Designing a nanobody against a Thermotogae AAA-ATPase-like protein

The target, an AAA-ATPase-like domain-containing protein from Thermotogae: MKKLPIGVQDYKEIIEENYIYVDKTKYIFNLIDSGKFYFLSRPRRFGKSLTVSTLYYLFKGEKELFKGTYIYDKWEFKEYPVIKLDMSDNTLTTYDEFIDSLDERIGELYREYDISPIKNNLPTKFGHLITELSKKYKEKTVILIDEYESPILEHINNKEKAEEFRAFLREFYKKVKTKDEYIKKENNKCNTV

The starting nanobody: QVQLVESGGGSVQAGGSLRLSCAASGVISGINIMGWFRQAPGKQREFVAAILLETGRTYYADSVKGRFTITRDNAKNTMYLQMDSLKPEDTAVYYCNAISLFGESDDGFYWGQGTQVTVSS

The predicted pose of the binder on its target:
């Protein structure tokens, strides 16, 4: 008997540990096929972190995890370098703590893909990572940003703090536009998430 | 370049209901979040509710959860705040707000002119 996936939000864990999985891959296929946004805030439906996790393994080309699902015969499962960020992990207290946490995550990605890091501000490091991943793997980089609005909304009652986060996020997310040629797109629309 | 116009404010007795509207016009591409703030005399402007335009995900201040409901009409670029079980503490000027996360403008926060809500005991 399959287990209920209570507290489990990783797609690979759900499949490999024999949890119950309600097949959402038709929704996933429509999302990527239509060239819609990859800046995810969780949709109203449950399992929103699962959606980002599912996209991650799909773009990593882990086809065997999708055997028996809708998307298995609909997608090529080509492998891409993937930058996956969860902007909610570090929303608790200060701007400096948020910056430090995001910098640690970017550093993890440099190490994961064996890219030589640079010393610079976070937006520049993000742009460098996008470019170098694309060059190293000879593929467009996939960007998955979960909870992209959270740093602003968590501070919404403090206008000065909310604007500080917004100013940073604008420059950080702007790299998606300025590194456009290195990012995977569908139908000539930006597919950054 | 975004214009926000609130309507639906007024006076009501405690326990009553009001529905606020916020119509958005102008260059609305790049707006990611719409919401409501309120300001009582002598107090700071405080968050009430927000809706993420891409997904419809909603957020509420603890003081209004279960009483207020934010919605939007995708076709009309209009956001609504249904306010039920109103209390005298809800008396304030209510401001529609829009936030741009990806715009090129330095000023990513847009405000309406405000609409007065008065709840009498």
């Amino acid at each position: 008997m399959k287990k209920l996936p209570i507290g489990v939000q990783d797609y690979k864990e759900i499949i490999e540990e024999n949890y119950i999985y309600v097949d959402k891959t038709k929704y996933i296929f429509n999302l990527i096929d239509s060239g819609k946004f990859y800046f995810l805030s969780r949709p109203r439906r449950f399992g929103k972190s699962l959606t980002v996790s599912t996209l991650y393994y799909l773009f990593k080309g882990e086809k065997e995890l999708f055997k028996g699902t809708y998307i298995y015969d609909k997608w090529e499962f080509k492998e891409y370098p993937v930058i996956k960020l969860d902007m909610s992990d570090n929303t608790l207290t200060t701007y400096d703590e948020f910056i430090d946490s995001l910098d640690e995550r970017i550093g993890e990605l440099y190490r994961e893909y064996d890219i030589s890091p640079i010393k610079n501000n976070l937006p520049t490091k993000f742009g460098h990572l996008i470019t170098e991943l694309s060059k190293k793997y000879k593929e467009k980089t996939v960007i998955l940003i979960d909870e992209y609005e959270s740093p602003i909304l968590e501070h919404i009652n403090n206008k000065e703090k909310a604007e500080e986060f917004r100013a940073f996020l604008r420059e950080f997310y702007k790299k998606v536009k300025t590194k456009d040629e290195y990012i995977k797109k569908e139908n000539n629309k930006c597919n950054t998430v | 370049q975004v214009q926000l116009v609130e309507s639906g404010g007024g006076s009501v007795q405690a326990g009553g209901s009001l529905r606020l509207s916020c119509a958005a016009s102008g260059v609305i591409s790049g707006i990611n979040i719409m919401g409501w703030f309120r300001q009582a005399p002598g107090k700071q402007r405080e968050f009430v509710a927000a809706i993420l335009l891409e997904t419809g995900r909603t957020y509420y201040a603890d003081s209004v959860k279960g009483r207020f409901t934010i919605t939007r009409d995708n076709a009309k670029n209009t956001m609504y705040l249904q306010m039920d079980s109103l209390k005298p503490e809800d008396t304030a000027v209510y401001y529609c707000n829009a936030i741009s996360l990806f715009g090129e403008s330095d000023d990513g926060f847009y405000w309406g002119q405000g609409t007065q809500v008065t709840v009498s005991s």

The site on the target was largely helical, with hydrophobic I152, L153 and Y173 among charged residues such as E149, E163, R166 and R170. Loops supplied S41 to R44, E147, Y148, I156 and N157. Numbering is sequential along each chain and follows no antibody scheme. All structures and changes in binding described here were computed, not measured.

The first candidate changed G to D at position 56, in CDR2, and predicted affinity held level. Glycine had made no lasting contact, whereas aspartate formed a salt bridge with target R44. Backbone hydrogen bonds to target N157 and R170 disappeared, perhaps offsetting it. The starting design remained the current lead.

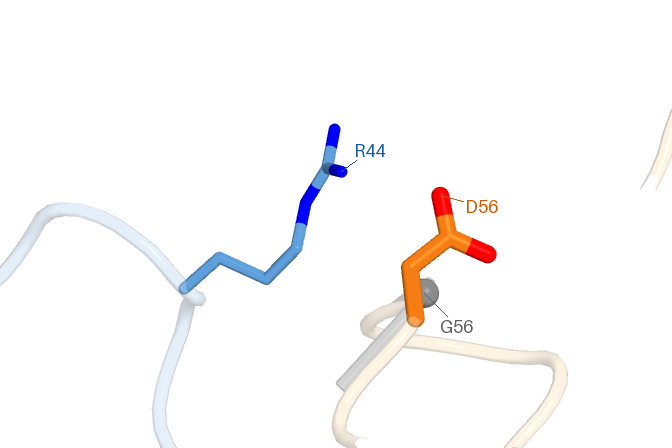
G to D at position 56 beside target R44, with the old side chain gray, the new one orange and target residues blue. Here and below, any dashes link polar atoms that lie close in one sampled model; some don't hold up in repeat predictions, and the text doesn't count them.

The next candidate combined L to I at position 52 with Y to Q at position 59, both in CDR2. Computed binding went up. Isoleucine kept leucine's packing on target E149 and also reached L153, while glutamine stayed against L153 but gave up tyrosine's hydrogen bond to E149. Better hydrophobic cover of L153 may have helped, though neither change was tested alone. This became the current lead.

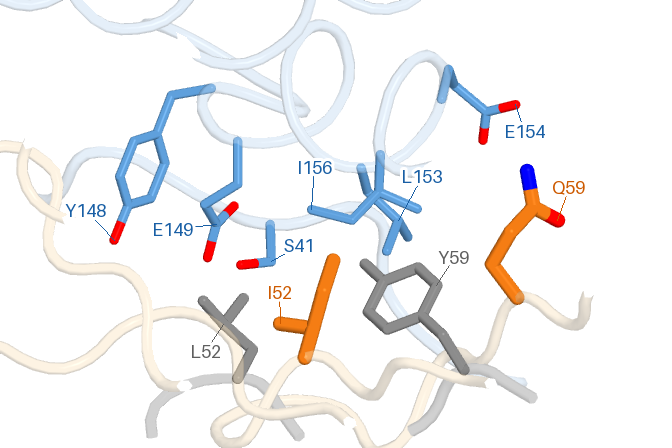
L to I at position 52 and Y to Q at position 59, with target E149, L153 and neighbors.

In CDR3, G to S at position 103, G to A at position 108 and F to W at position 109 were together favored by the calculation. Residue 103 added a backbone hydrogen bond to target R166 while keeping that to R170, and alanine packed on R166, which glycine had only grazed. Tryptophan extended phenylalanine's packing on target A162 and E163 to I156 and K159, and hydrogen bonded to E163, as its ring NH allows. The credit could not be divided, and all three were carried forward.

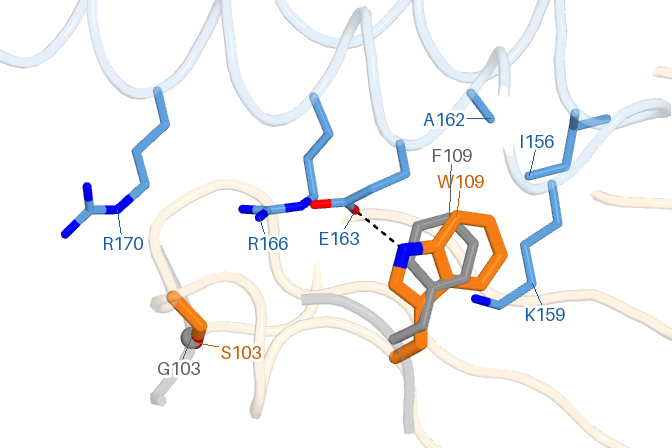
F to W at position 109 and G to S at position 103, with target I156, K159, A162, E163, R166 and R170.

Predicted affinity fell with I to D at position 31, in CDR1, and E to Q at position 54, in CDR2. Aspartate gained packing and a hydrogen bond with target Y148, where isoleucine had no stable contact. Residue 54 stayed peripheral. CDR3 lost backbone hydrogen bonds to target R166 and R170, which may have outweighed the gain. The pair was dropped.

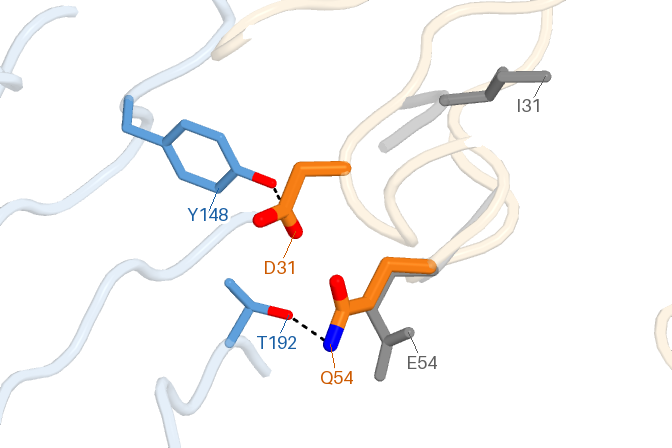
E to Q at position 54 and I to D at position 31 near target Y148 and T192, with the old binder overlaid on the new pose.

With L to D at position 101 and S to E at position 105, both in CDR3, computed binding went down sharply. Leucine had nestled against target Y148, E149, I152 and Y173, but aspartate made only glancing contacts. Glutamate replaced serine's hydrogen bonds to target E163 and R166 with a backbone bond to R166. Placing a charge in a largely hydrophobic pocket was a likely cost, and the current lead stood.

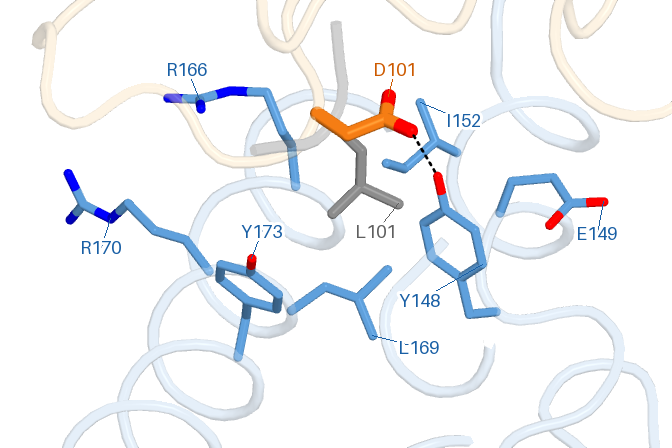
L to D at position 101, with target Y148, I152, Y173 and neighbors.

Changing E to D at position 104, in CDR3, left the modelled interface about as good as before. Both acids formed a salt bridge with target R170, suggesting that chain length mattered little here. Glutamate was retained.

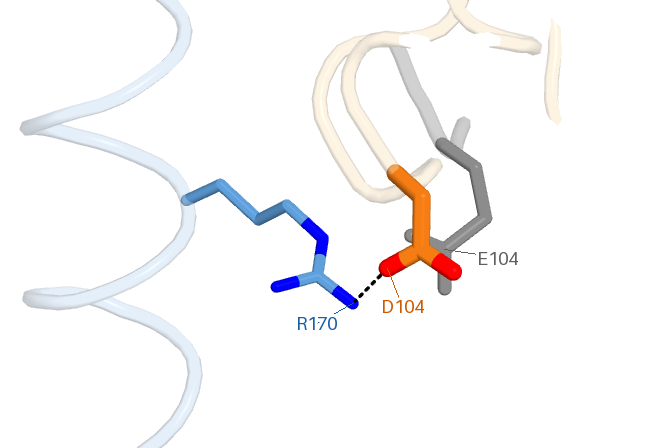
E to D at position 104, with target R170.

After T to S at position 55, in CDR2, predicted affinity rose. Threonine had only brushed target P43, whereas serine hydrogen bonded to S41 and packed on S41 and R42. Removing the methyl group probably let the hydroxyl settle closer to this loop. The candidate became the current lead.

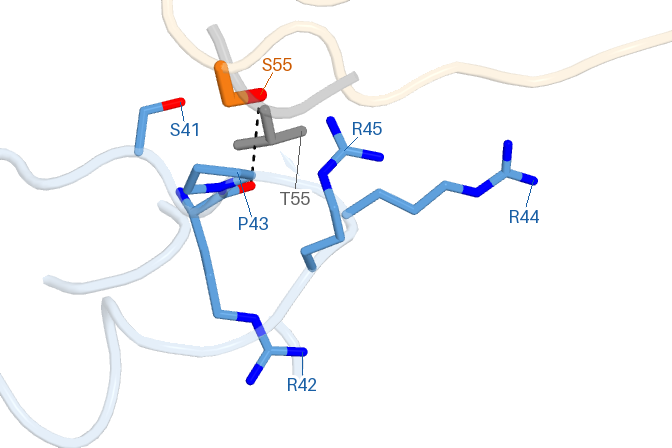
T to S at position 55, with target residues S41 to R45.

N to Y at position 32, in CDR1, together with Q to W at position 59, was strongly disfavored by the calculation. Tyrosine packed on target Y148, which asparagine had scarcely reached. Tryptophan kept target L153 but exchanged I156 for E154, and binder A50 and I52 lost their packing on I156 and L153, respectively. The added bulk may have disturbed the fit, and neither change was kept.

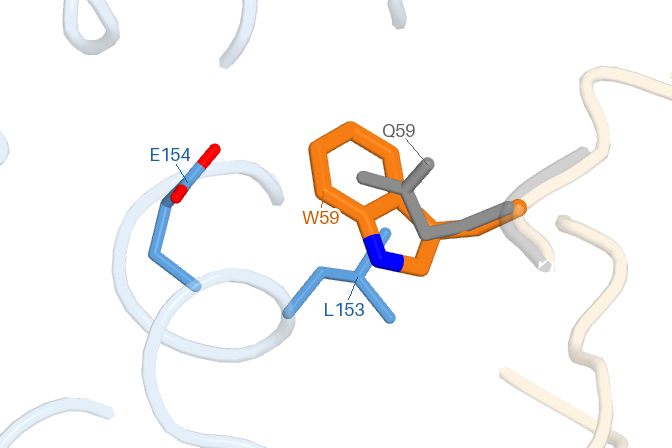
Q to W at position 59 near target L153 and E154, with the old binder overlaid on the new pose.

The modelled interface deteriorated markedly on changing A to I at position 108. Both residues packed on target R166, but binder S100 lost its backbone hydrogen bond to that arginine and binder L101 lost contact with target Y173. The branched side chain seemed too large for the space, so alanine stayed.

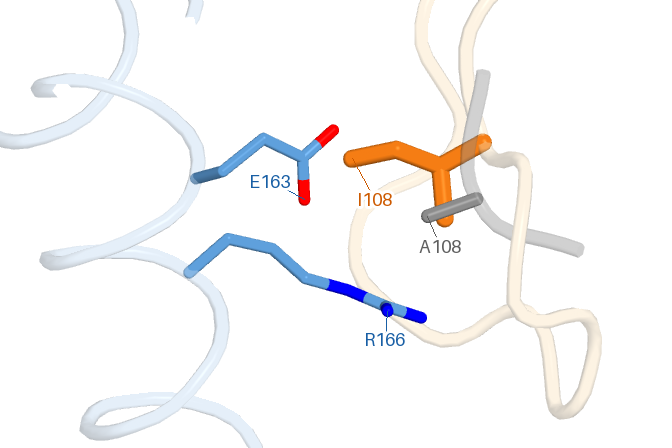
A to I at position 108, with target E163 and R166.

A candidate with E to W at position 54 and S to W at position 105 brought a large fall in predicted affinity. Glutamate had hydrogen bonded to target Y148 while lying near the like charge of E149. Its replacement packed on target K48, Y148 and E149 and hydrogen bonded to E149, but neighboring binder S55 lost its packing on target S41 and R42. W105 gave up serine's hydrogen bonds and found no steady partner. Either ring could have been responsible, and both were discarded.

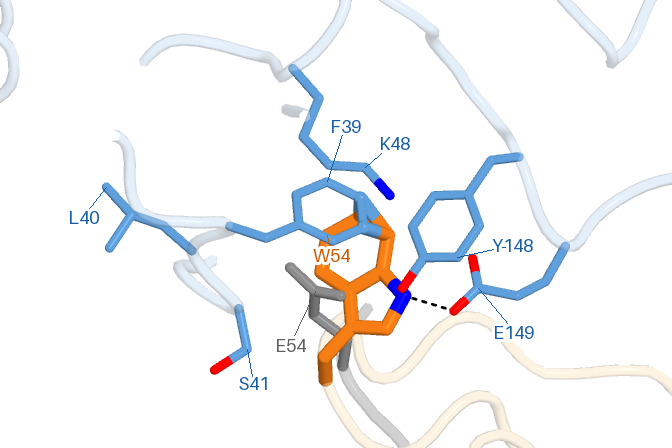
E to W at position 54, with target S41, K48, Y148, E149 and neighbors.

For L to S at position 101 with F to P at position 102, in CDR3, computed binding dropped steeply. Serine kept the backbone hydrogen bond to target R166 but none of leucine's packing. Proline packed on target I152, L169, R170 and Y173, yet lost phenylalanine's contact with Y148 and its backbone bond to R170. Proline apparently could not make up for these losses, and the current lead was unchanged.

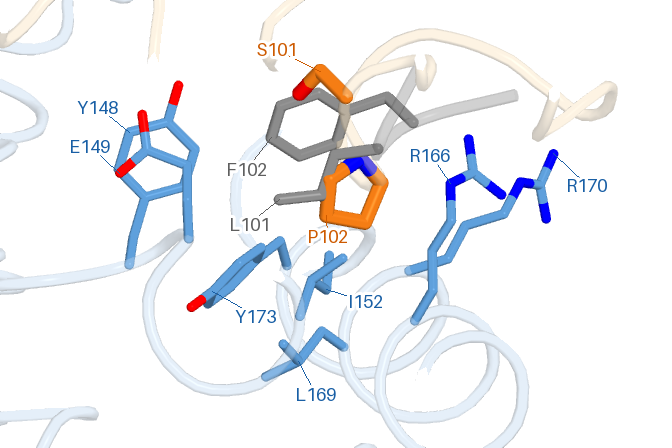
F to P at position 102 and L to S at position 101, with target Y148, I152, R170, Y173 and neighbors.

The calculation disfavored the combination of I to V at position 33, in CDR1, L to N at position 101 and F to M at position 102. Valine touched target E149 instead of I152 and L153. Asparagine traded leucine's hydrophobic packing for hydrogen bonds to target Y148 and R166, while methionine still packed on Y148 and Y173 but lost the backbone bond to R170. The new polar contacts seemed a poor exchange, and the set was dropped.

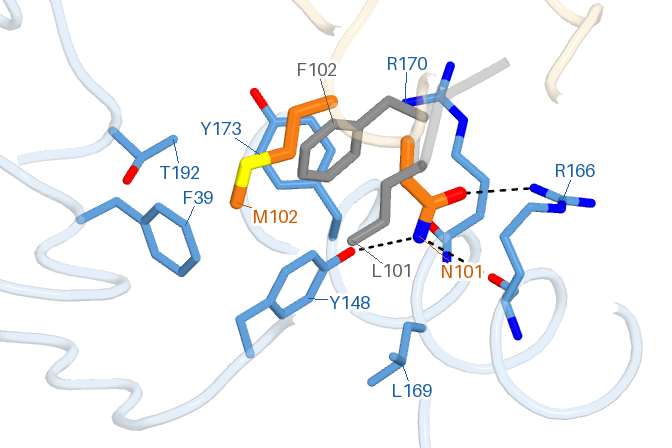
L to N at position 101 and F to M at position 102, with target Y148, R166, Y173 and neighbors.

T to G at position 58, in CDR2, and F to G at position 102 lowered predicted affinity. Threonine's faint contacts with target R44 and L153 vanished, and G102 merely grazed R170. Losing the ring against target Y148 and Y173 was the likelier cause, though glycine may also have loosened either loop. Neither was adopted.

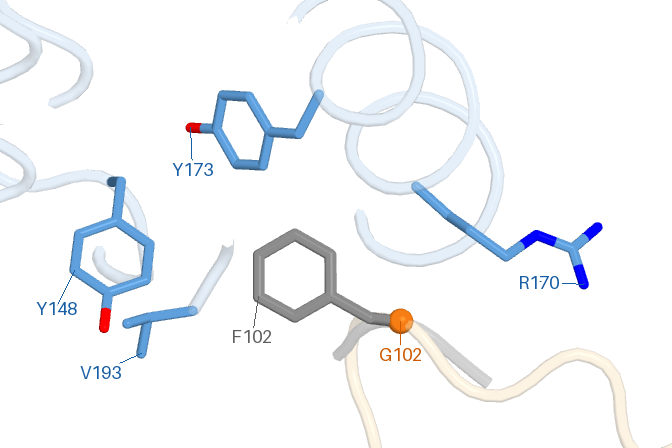
F to G at position 102, with target Y148, R170, Y173 and V193.

With S to A at position 105, computed binding was essentially unchanged. Alanine lost serine's hydrogen bonds to target E163 and R166 and only skimmed those residues, so the bonds probably contributed little net benefit. Serine remained in the current lead.

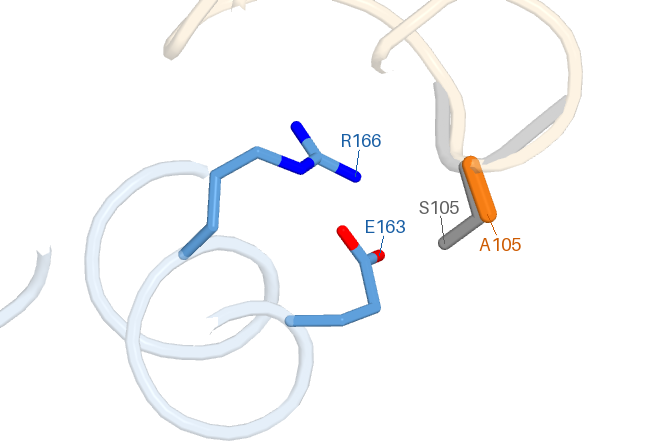
S to A at position 105, with target E163 and R166.

Another candidate combined S to T at position 55, Q to Y at position 59 and W to Y at position 109, and the modelled interface deteriorated greatly. Threonine lost the hydrogen bond to target S41, while Y59 regained one to E149 but left I156. Y109 still hydrogen bonded to target E163 and now packed on R166, without tryptophan's broad cover from I156 to E163. That lost packing plausibly added to the cost of undoing earlier changes, and none was kept.

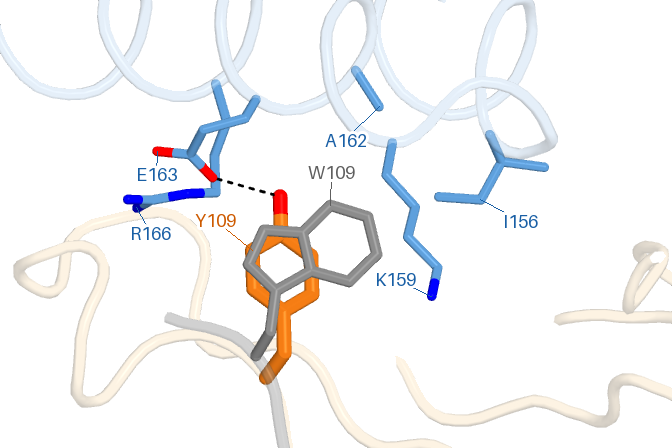
W to Y at position 109, with target I156, K159, A162, E163 and R166.

S to Y at position 29, in CDR1, with L to F at position 101, sent predicted affinity far down. Residue 29 went from no stable contact to brushing target N191. Phenylalanine reached much the same pocket as leucine, but hydrogen bonds from binder E54 to target Y148 and from binder S100 to target R166 were lost. The contacts explained the size of the fall only poorly, though the ring may have crowded the pocket. The pair was set aside.

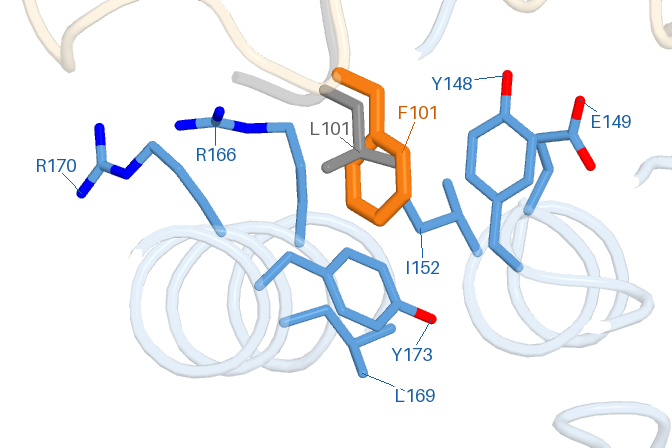
L to F at position 101, with target Y148, I152, L169, Y173 and neighbors.

The best design overall was the lead that emerged from T to S at position 55, carrying I52, S55, Q59, S103, A108 and W109. Its computed binding was far better than that of the start, and its interface was predicted with confidence.

Its sequence: QVQLVESGGGSVQAGGSLRLSCAASGVISGINIMGWFRQAPGKQREFVAAIILESGRTQYADSVKGRFTITRDNAKNTMYLQMDSLKPEDTAVYYCNAISLFSESDDAWYWGQGTQVTVSS

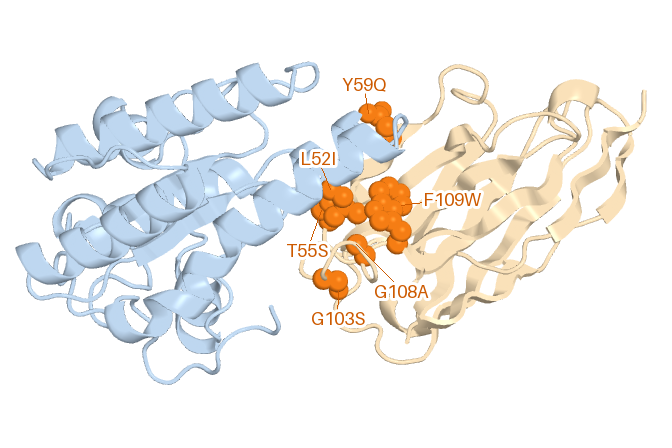
The final complex, with the target pale blue, the binder pale orange and side chains that differ from the start as orange spheres.

Against this target, the predictions favored a CDR3 with leucine at position 101 against target Y148, I152, L169 and Y173, phenylalanine beside it at 102, and backbone hydrogen bonds to target R166 and R170. Every candidate replacing L101 or F102 was disfavored, although each carried other changes too. The preferred design also had tryptophan at 109 spanning target I156 to E163, small alanine at 108 against R166, and binder I33, I52 and Q59 covering target L153. Serine was preferred to threonine at 55, beside target S41. Either acid served at 104, and serine or alanine at 105.

The predictions argued against a bulky branched residue at 108 and, less directly, against polar or aromatic replacements at 101 and tryptophan at 54, 59 or 105. An added salt bridge or hydrogen bond did not reliably raise computed binding, particularly when existing packing or backbone bonds were lost with it.